Engineer: The surface the binder covers is a mostly helical patch, with some adjoining loop, on a helix-turn-helix domain-containing protein from an unclassified Acinetobacter. The binder is a nanobody, and residues are numbered sequentially along each chain, with no antibody scheme.

The target sequence is: MPRIVSIHLNPVEQKQLIDLTKHAAHWRERQRAQTILWLSEGKTVAEVAKLQSRIPETIRLQRRHWQLYQFESIQEGHRSGRPSVLTIALN

The starting nanobody is: QVQLVESGGGLVQPGGSLRLSCAASRSLSDFYALGWYRQAPGKERESVASHTSDGTTYYADSVKGRFTISRDNAKNTVYLQMNSLKPEDTAVYYCTTIDSATEDQSWGQGTQVTVSS

The predicted pose of the binder on its target:
């Protein structure tokens, strides 16, 4: 089946994501950046899930977060427009 | 983090039915994805059924029409109703969740389903 959704990156975004895969301090930031790069190169969700040793639903979620929040979605501690529970003092 | 506790596995004859349950320690509304995977001996783990927060439900082709995923939000429980079971459905079945905010993936302990005469 052809790819249903693709991610388009301009050259600045692409360079920044490549830098994040190599130099981001948090492994989750590196993993998220790699996901977005592979999707932008035309890999399917299933292919990326296998490469990342994750289930496809995780890859779809990362794609959705990128579509909504771009680079904020890569940063550890920022998800879906709210601070993570771990960074907020427990209410 | 979430604790997932599975139950309902067992030995059943071909053509029989089982209902698997997965009790979560948190509200199901916290999760982007709720799903069931299975792994037979010597095979890779494979998706069986999943439900995402946008209302989309997925079933593997091998189980369509026979298996149904559902949920009870009041009990924080996900179900897999398995009907018309076949020997090839024999596997350890795992419940899984994906946290909407953190992307953390969690797994239950697995429950054995064995379909044999």
């Amino acid at each position: 089946m052809p790819r249903i959704v693709s991610i388009h990156l301009n050259p600045v975004e692409q360079k920044q994501l490549i830098d994040l895969t190599k130099h981001a301090a948090h492994w989750r930031e590196r993993q998220r950046a790699q996901t977005i790069l592979w999707l932008s190169e035309g890999k399917t969700v299933a292919e990326v899930a296998k490469l990342q040793s994750r289930i496809p639903e995780t890859i779809r979620l990362q794609r959705r977060h990128w579509q909504l929040y771009q680079f904020e979605s890569i940063q550890e501690g920022h998800r879906s427009g709210r601070p993570s529970v771990l960074t907020i003092a427990l209410n | 983090q979430v604790q997932l506790v599975e139950s309902g596995g067992g030995l059943v004859q071909p053509g029989g039915s089982l209902r698997l349950s997965c009790a979560a320690s948190r509200s199901l509304s916290d999760f982007y994805a709720l799903g069931w995977y299975r792994q037979a001996p010597g095979k890779e783990r494979e998706s069986v059924a999943s439900h995402t927060s946008d209302g989309t439900t997925y079933y593997a082709d091998s189980v369509k029409g026979r298996f149904t995923i559902s949920r009870d939000n009041a009990k924080n429980t996900v179900y897999l109703q398995m009907n018309s079971l076949k020997p090839e459905d024999t596997a350890v079945y795992y419940c899984t969740t994906i946290d909407s905010a953190t992307e953390d993936q969690s797994w239950g302990q697995g429950t054995q389903v064995t379909v044999s005469s």

What are the outcomes based on?

Analyst: Every effect comes from a computed assessment of a predicted interface, so neither the structures nor the outcomes are measured. Each design is compared with the baseline, the best design up to that point.

Engineer: What does E103R, a charge reversal in the binder's CDR3 loop, do?

Analyst: Predicted binding is weaker. Neither the starting nanobody nor this design has a reliable placement on the target, so contacts cannot explain the loss.

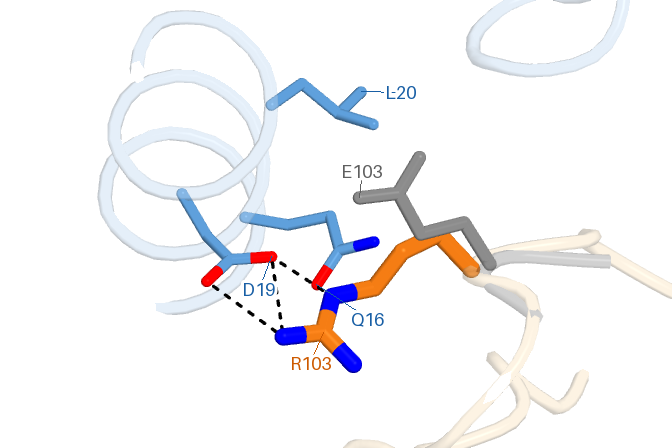
E103R near target Gln16, Asp19 and Leu20, with the old binder laid onto the new pose, the old side chain gray, the new one orange and target residues blue. Here and below, any dashes link polar atoms that lie close in one sampled model; the text follows the consensus of the predictions, so the two can differ.

Engineer: And Y32V, in CDR1?

Analyst: That is a predicted loss. A small branched side chain replaces an aromatic ring, but the binder's position is uncertain with either.

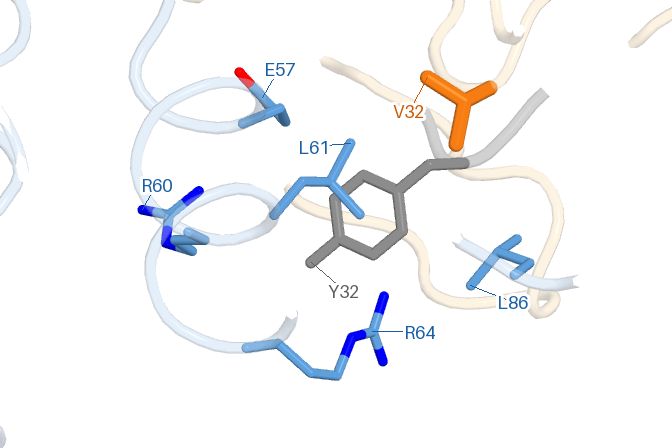
Y32V with target Glu57, Arg60, Leu61, Arg64 and Leu86.

Engineer: Next door, A33E puts an acid in CDR1. How does it fare?

Analyst: It is predicted to be deleterious. The complex remains too poorly defined to say what the glutamate meets.

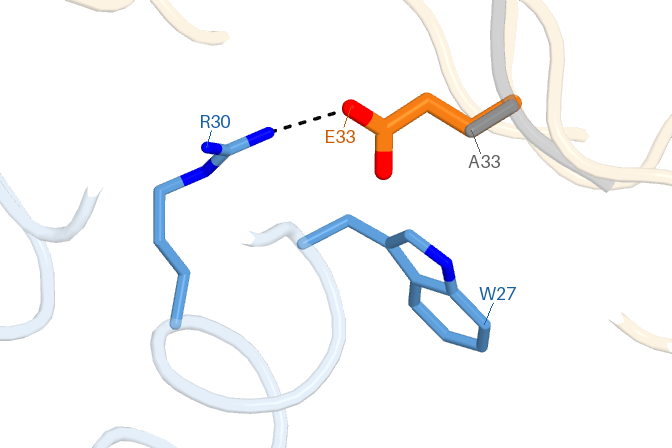
A33E near target Trp27 and Arg30, with the old binder laid onto the new pose.

Engineer: What about D104F, in CDR3?

Analyst: Trading this acid for a hydrophobic ring weakens predicted binding. There is no dependable pose before or after.

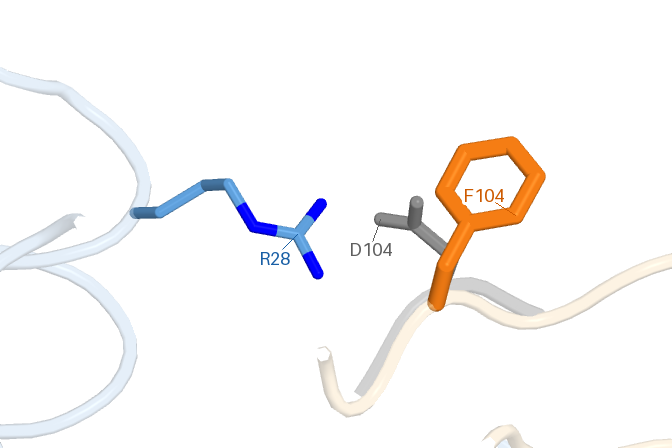
D104F with target Arg28.

Engineer: How does D99W, in the same loop, compare with the baseline?

Analyst: It gives a predicted loss, and the bulky tryptophan leaves the docking unresolved.

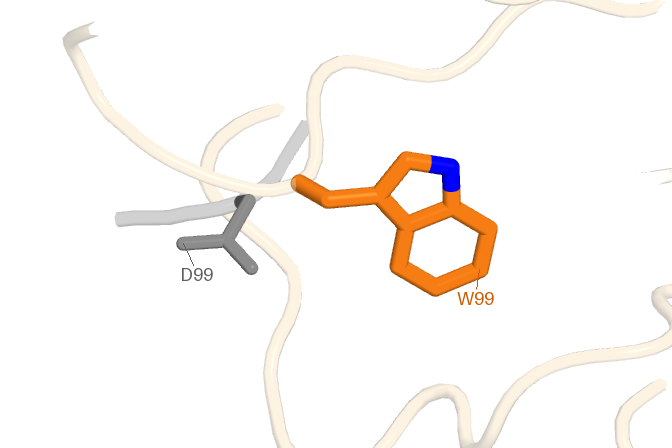
D99W, with no target residue close enough to draw.

Engineer: And a smaller ring there, D99F?

Analyst: Predicted binding is again weaker. Neither aromatic improves on binder Asp99, and without a trustworthy pose the reason stays open.

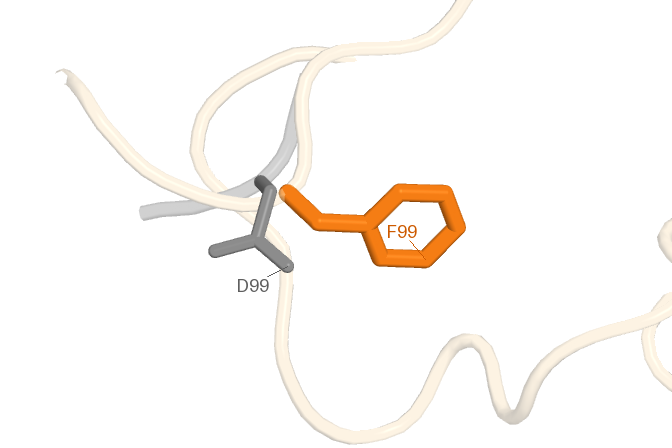
D99F, with no target residue within drawing range.

Engineer: T96R places a long, positive side chain at the base of CDR3. What follows?

Analyst: The mutation is predicted to be deleterious, with the binder's placement still in doubt.

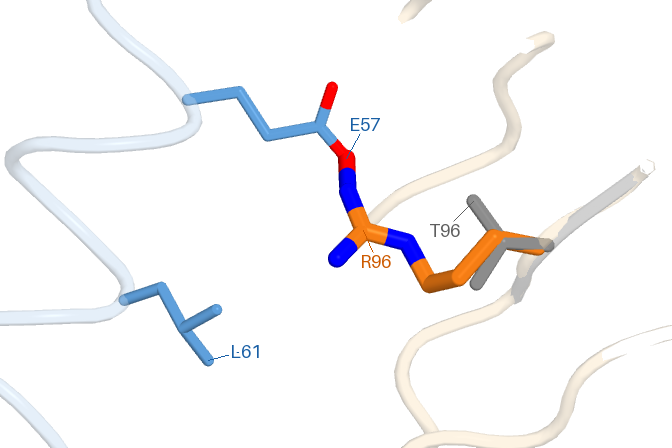
T96R near target Glu57 and Leu61, with the old binder laid onto the new pose.

Engineer: What does reversing a charge in CDR2 with D54R do?

Analyst: It brings a predicted loss, with no credible contacts to interpret. None of these mutations is kept, so the starting nanobody is still the baseline.

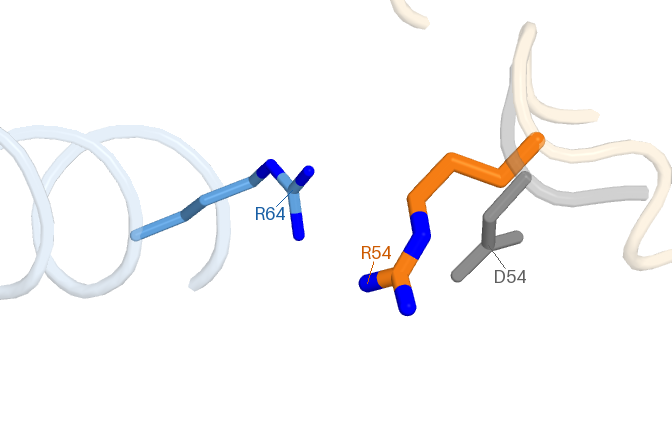
D54R with target Arg64.

Engineer: Back at the base of CDR3, what about T96D?

Analyst: Predicted binding is stronger, and this design becomes the baseline. The binder now has a defined pose, in which its Asp96 only grazes target Ile55. Such a marginal contact between an acid and a hydrophobic side chain does not explain the gain.

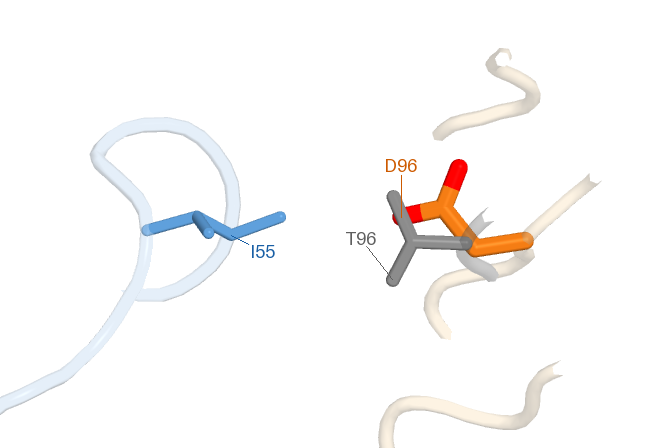
T96D with target Ile55.

Engineer: On that baseline, how does S100E in CDR3 do?

Analyst: It is a predicted gain and is carried forward. Binder Ser100 hydrogen-bonds to target His65 through the backbone. Glu100 keeps that bond and adds a salt bridge to target Arg64. The longer, negative side chain probably helps by pairing with a positive charge that serine leaves unused.

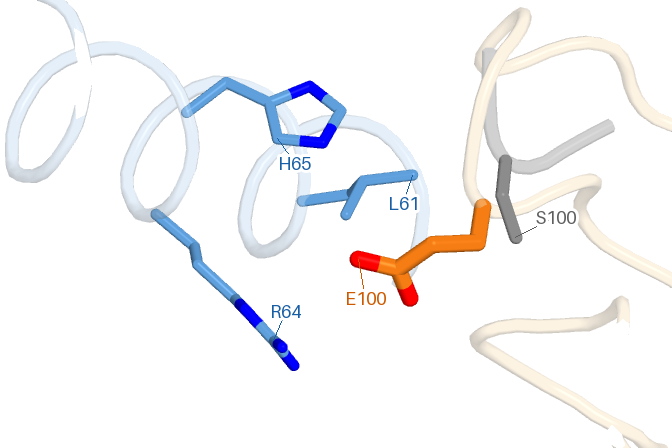
S100E with target Leu61, Arg64 and His65.

Engineer: What happens with A33Y, in CDR1?

Analyst: It is predicted to be beneficial and joins the baseline. Binder Ala33 rests against target Glu57, whereas Tyr33 spans both Glu57 and Ile55. Elsewhere, binder Ile98 gains packing against target Glu57 and Thr58, while binder Ser50 loses its hydrogen bond to Glu57. The broader packing, from the ring and from Ile98, seems to outweigh that lost bond.

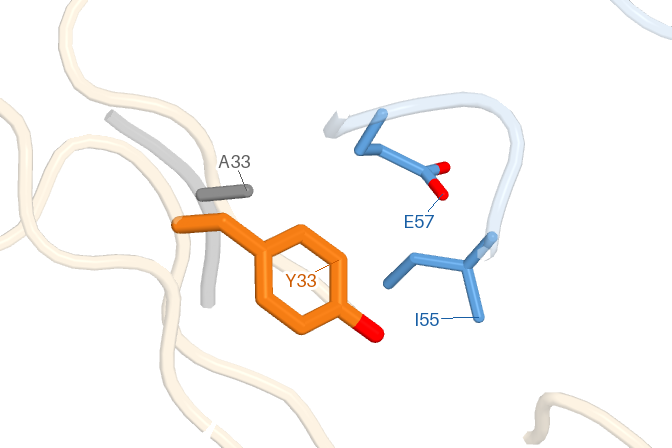
A33Y with target Ile55 and Glu57.

Engineer: Q105E turns a CDR3 amide into an acid. What is the result?

Analyst: Weaker predicted binding, so binder Gln105 stays. Both side chains lie against target Ile55, and the contacts alone do not account for the difference. One possibility is that a charge is costly to shield from water beside a hydrophobic residue.

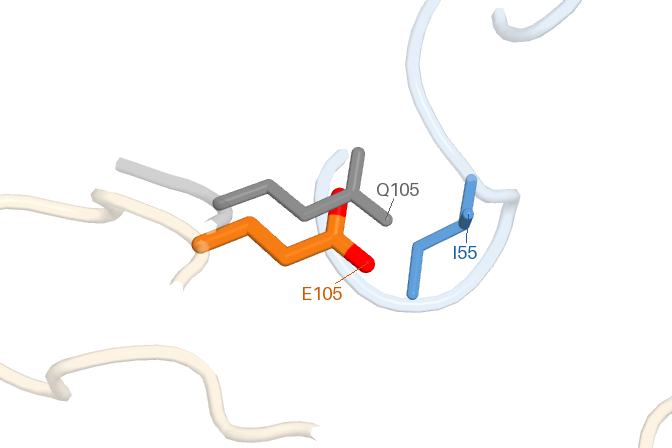
Q105E with target Ile55.

Engineer: And Y33N, back in CDR1?

Analyst: That is a predicted loss, and the baseline keeps Tyr33. Binder Asn33 still meets target Glu57 but no longer reaches Ile55. Alanine has the same limitation, which suggests that tyrosine's advantage lies in covering that hydrophobic side chain.

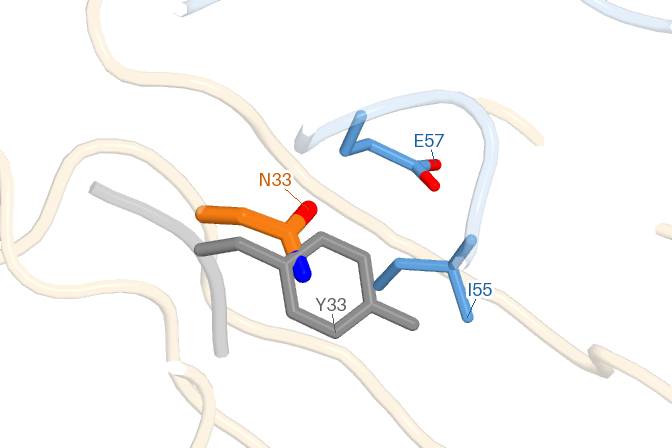
Y33N with target Ile55 and Glu57.

Engineer: What does another CDR3 acid, A101E, do?

Analyst: It is predicted to be neutral and is not kept. Binder Ala101 has a backbone hydrogen bond to target Arg79, while Glu101 merely brushes Arg79 and Thr87. Binder Glu103 also loses its salt bridge to Arg79. An acid near an arginine need not pair with it, and these Arg79 contacts appear dispensable.

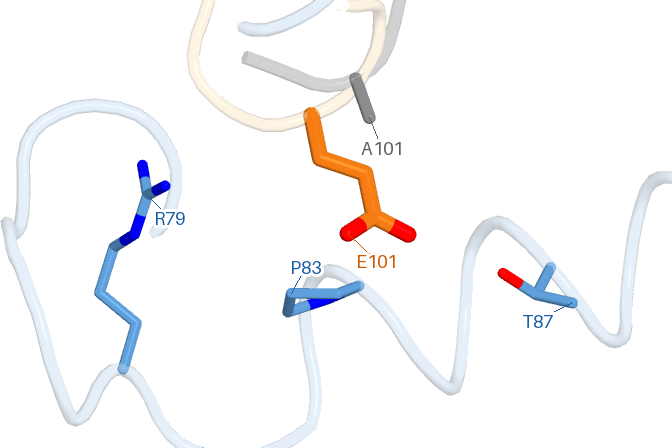
A101E with target Arg79, Pro83 and Thr87.

Engineer: D104E lengthens a CDR3 acid by one carbon. Does that matter?

Analyst: Predicted binding is essentially unchanged, so binder Asp104 remains. Either acid forms a salt bridge with target Arg28. Glutamate also packs against that arginine, to no evident benefit, so the charge probably matters more than the reach.

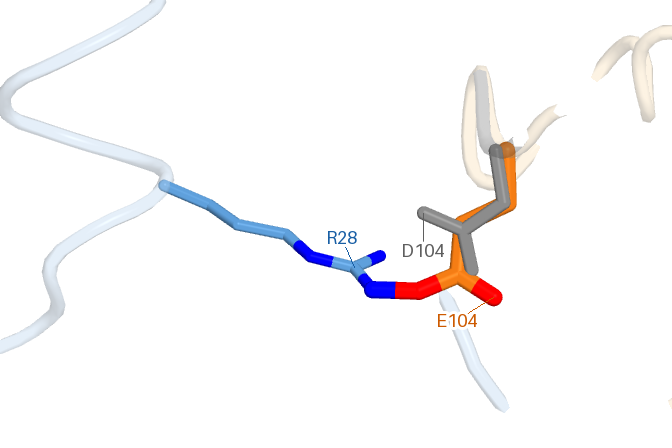
D104E with target Arg28.

Engineer: How about E103Y, just before it?

Analyst: That is a large predicted loss, and it is discarded. Binder Glu103 forms salt bridges with target Arg32 and Arg79, hydrogen-bonds to Gln62 and His65, and packs against Leu61, Gln62 and His65. Tyrosine retains that packing and the His65 bond, leans on Arg32 and adds a backbone hydrogen bond to target Arg54, but forfeits the salt bridges and the Gln62 bond.

The disruption also spreads: binder Glu100 loses its backbone bond to target His65, and binder Gln105 comes away from target Ile55. The likely lesson is that a ring's packing cannot replace the charge pairing here.

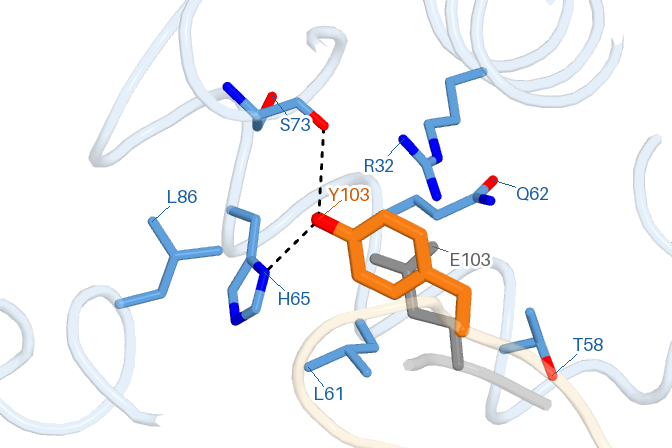
E103Y with target residues including Arg32, Leu61, Gln62 and His65.

Engineer: What comes of L34M, in CDR1?

Analyst: The exchange is predicted to be neutral, and binder Leu34 stays. Neither hydrophobic side chain makes lasting contact with the target, which fits the lack of effect.

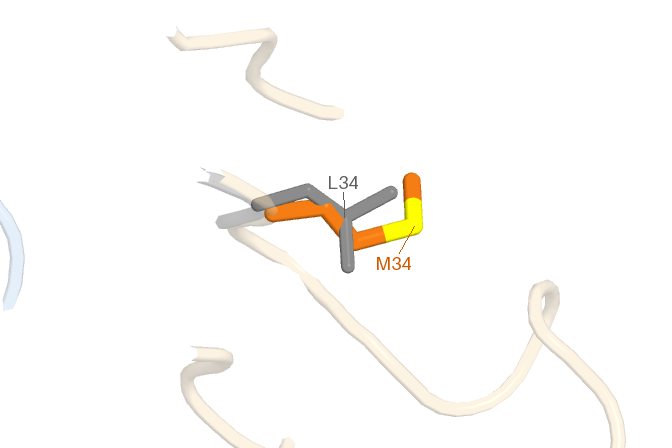
L34M, with no target residue near enough to show.

Engineer: D96T restores the original threonine at the base of CDR3. How does that design do?

Analyst: Predicted binding is stronger, and it becomes the baseline. Binder Thr96, like Asp96, only skims target Ile55, and the new contacts arise elsewhere. Binder Tyr37, in the framework, now packs against Ile55. Binder Gln105 gains packing against target Arg54 and a hydrogen bond to the Ile55 backbone.

Aspartate is thus favored in the starting sequence, and threonine once the binder carries Tyr33 and Glu100. The preference appears to depend on the surrounding sequence, and this residue's own contacts do not explain the reversal.

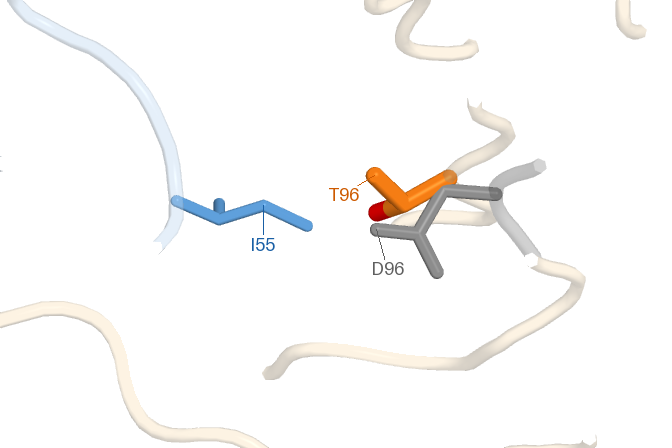
D96T with target Ile55.

Engineer: And E103D, which shortens that CDR3 acid?

Analyst: Predicted binding is about the same, so Glu103 is retained. In this baseline, binder Glu103 has a salt bridge to target Arg32 and contacts Leu61, Gln62 and His65. Asp103 keeps the Arg32 bridge, along with the packing and hydrogen bond at Gln62. It gives up Leu61 and His65 but gains a salt bridge to target Arg28. Set beside the predicted losses with tyrosine and arginine, this points to negative charge as the main requirement.

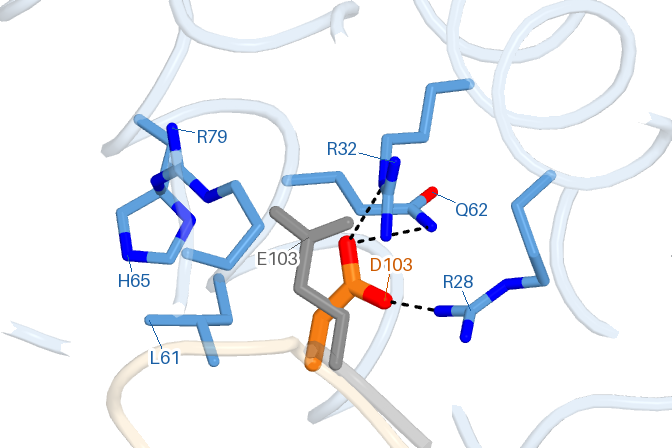
E103D with target residues including Arg28, Arg32, Gln62 and His65.

Engineer: Which design is best overall?

Analyst: The one with A33Y and S100E, and with position 96 back at threonine. Its predicted binding is far stronger than the starting nanobody's, and its interface is modelled with confidence.

Its sequence is: QVQLVESGGGLVQPGGSLRLSCAASRSLSDFYYLGWYRQAPGKERESVASHTSDGTTYYADSVKGRFTISRDNAKNTVYLQMNSLKPEDTAVYYCTTIDEATEDQSWGQGTQVTVSS

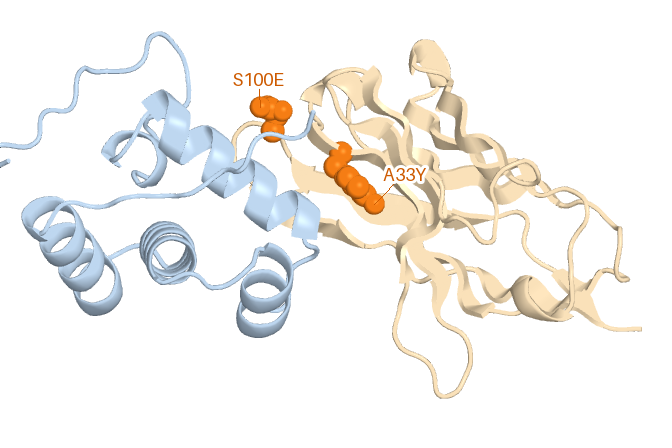
The whole final complex, with the target pale blue, the binder pale orange and the side chains changed by A33Y and S100E as orange spheres.

Engineer: So what does this target want from a binder?

Analyst: The predictions favor CDR3 acids placed to meet the target's arginines: binder Glu100 with Arg64, Glu103 with Arg32, and Asp104 with Arg28. Either acid serves at positions 103 and 104. Binder Thr102 adds a backbone hydrogen bond to target Arg32.

They also favor uncharged packing around target Ile55, supplied by binder Tyr33, Ile98 and Gln105 and the framework residues Tyr37 and Trp107. Position 33 does best with a ring that covers both target Ile55 and Glu57. Binder Gln105 adds hydrogen bonds to target Thr58 and the Ile55 backbone, while binder Tyr32 lies against target Leu61.

The predictions argue against giving up the acid at binder position 103 above all, and also against a small side chain at 33 or an acid at 105. Position 96 depends on context, with threonine preferred once Tyr33 and Glu100 are present. On this interface, an added acid is expected to help where it actually pairs with an arginine, as at 100, and to offer little where it only lies near one, as at 101.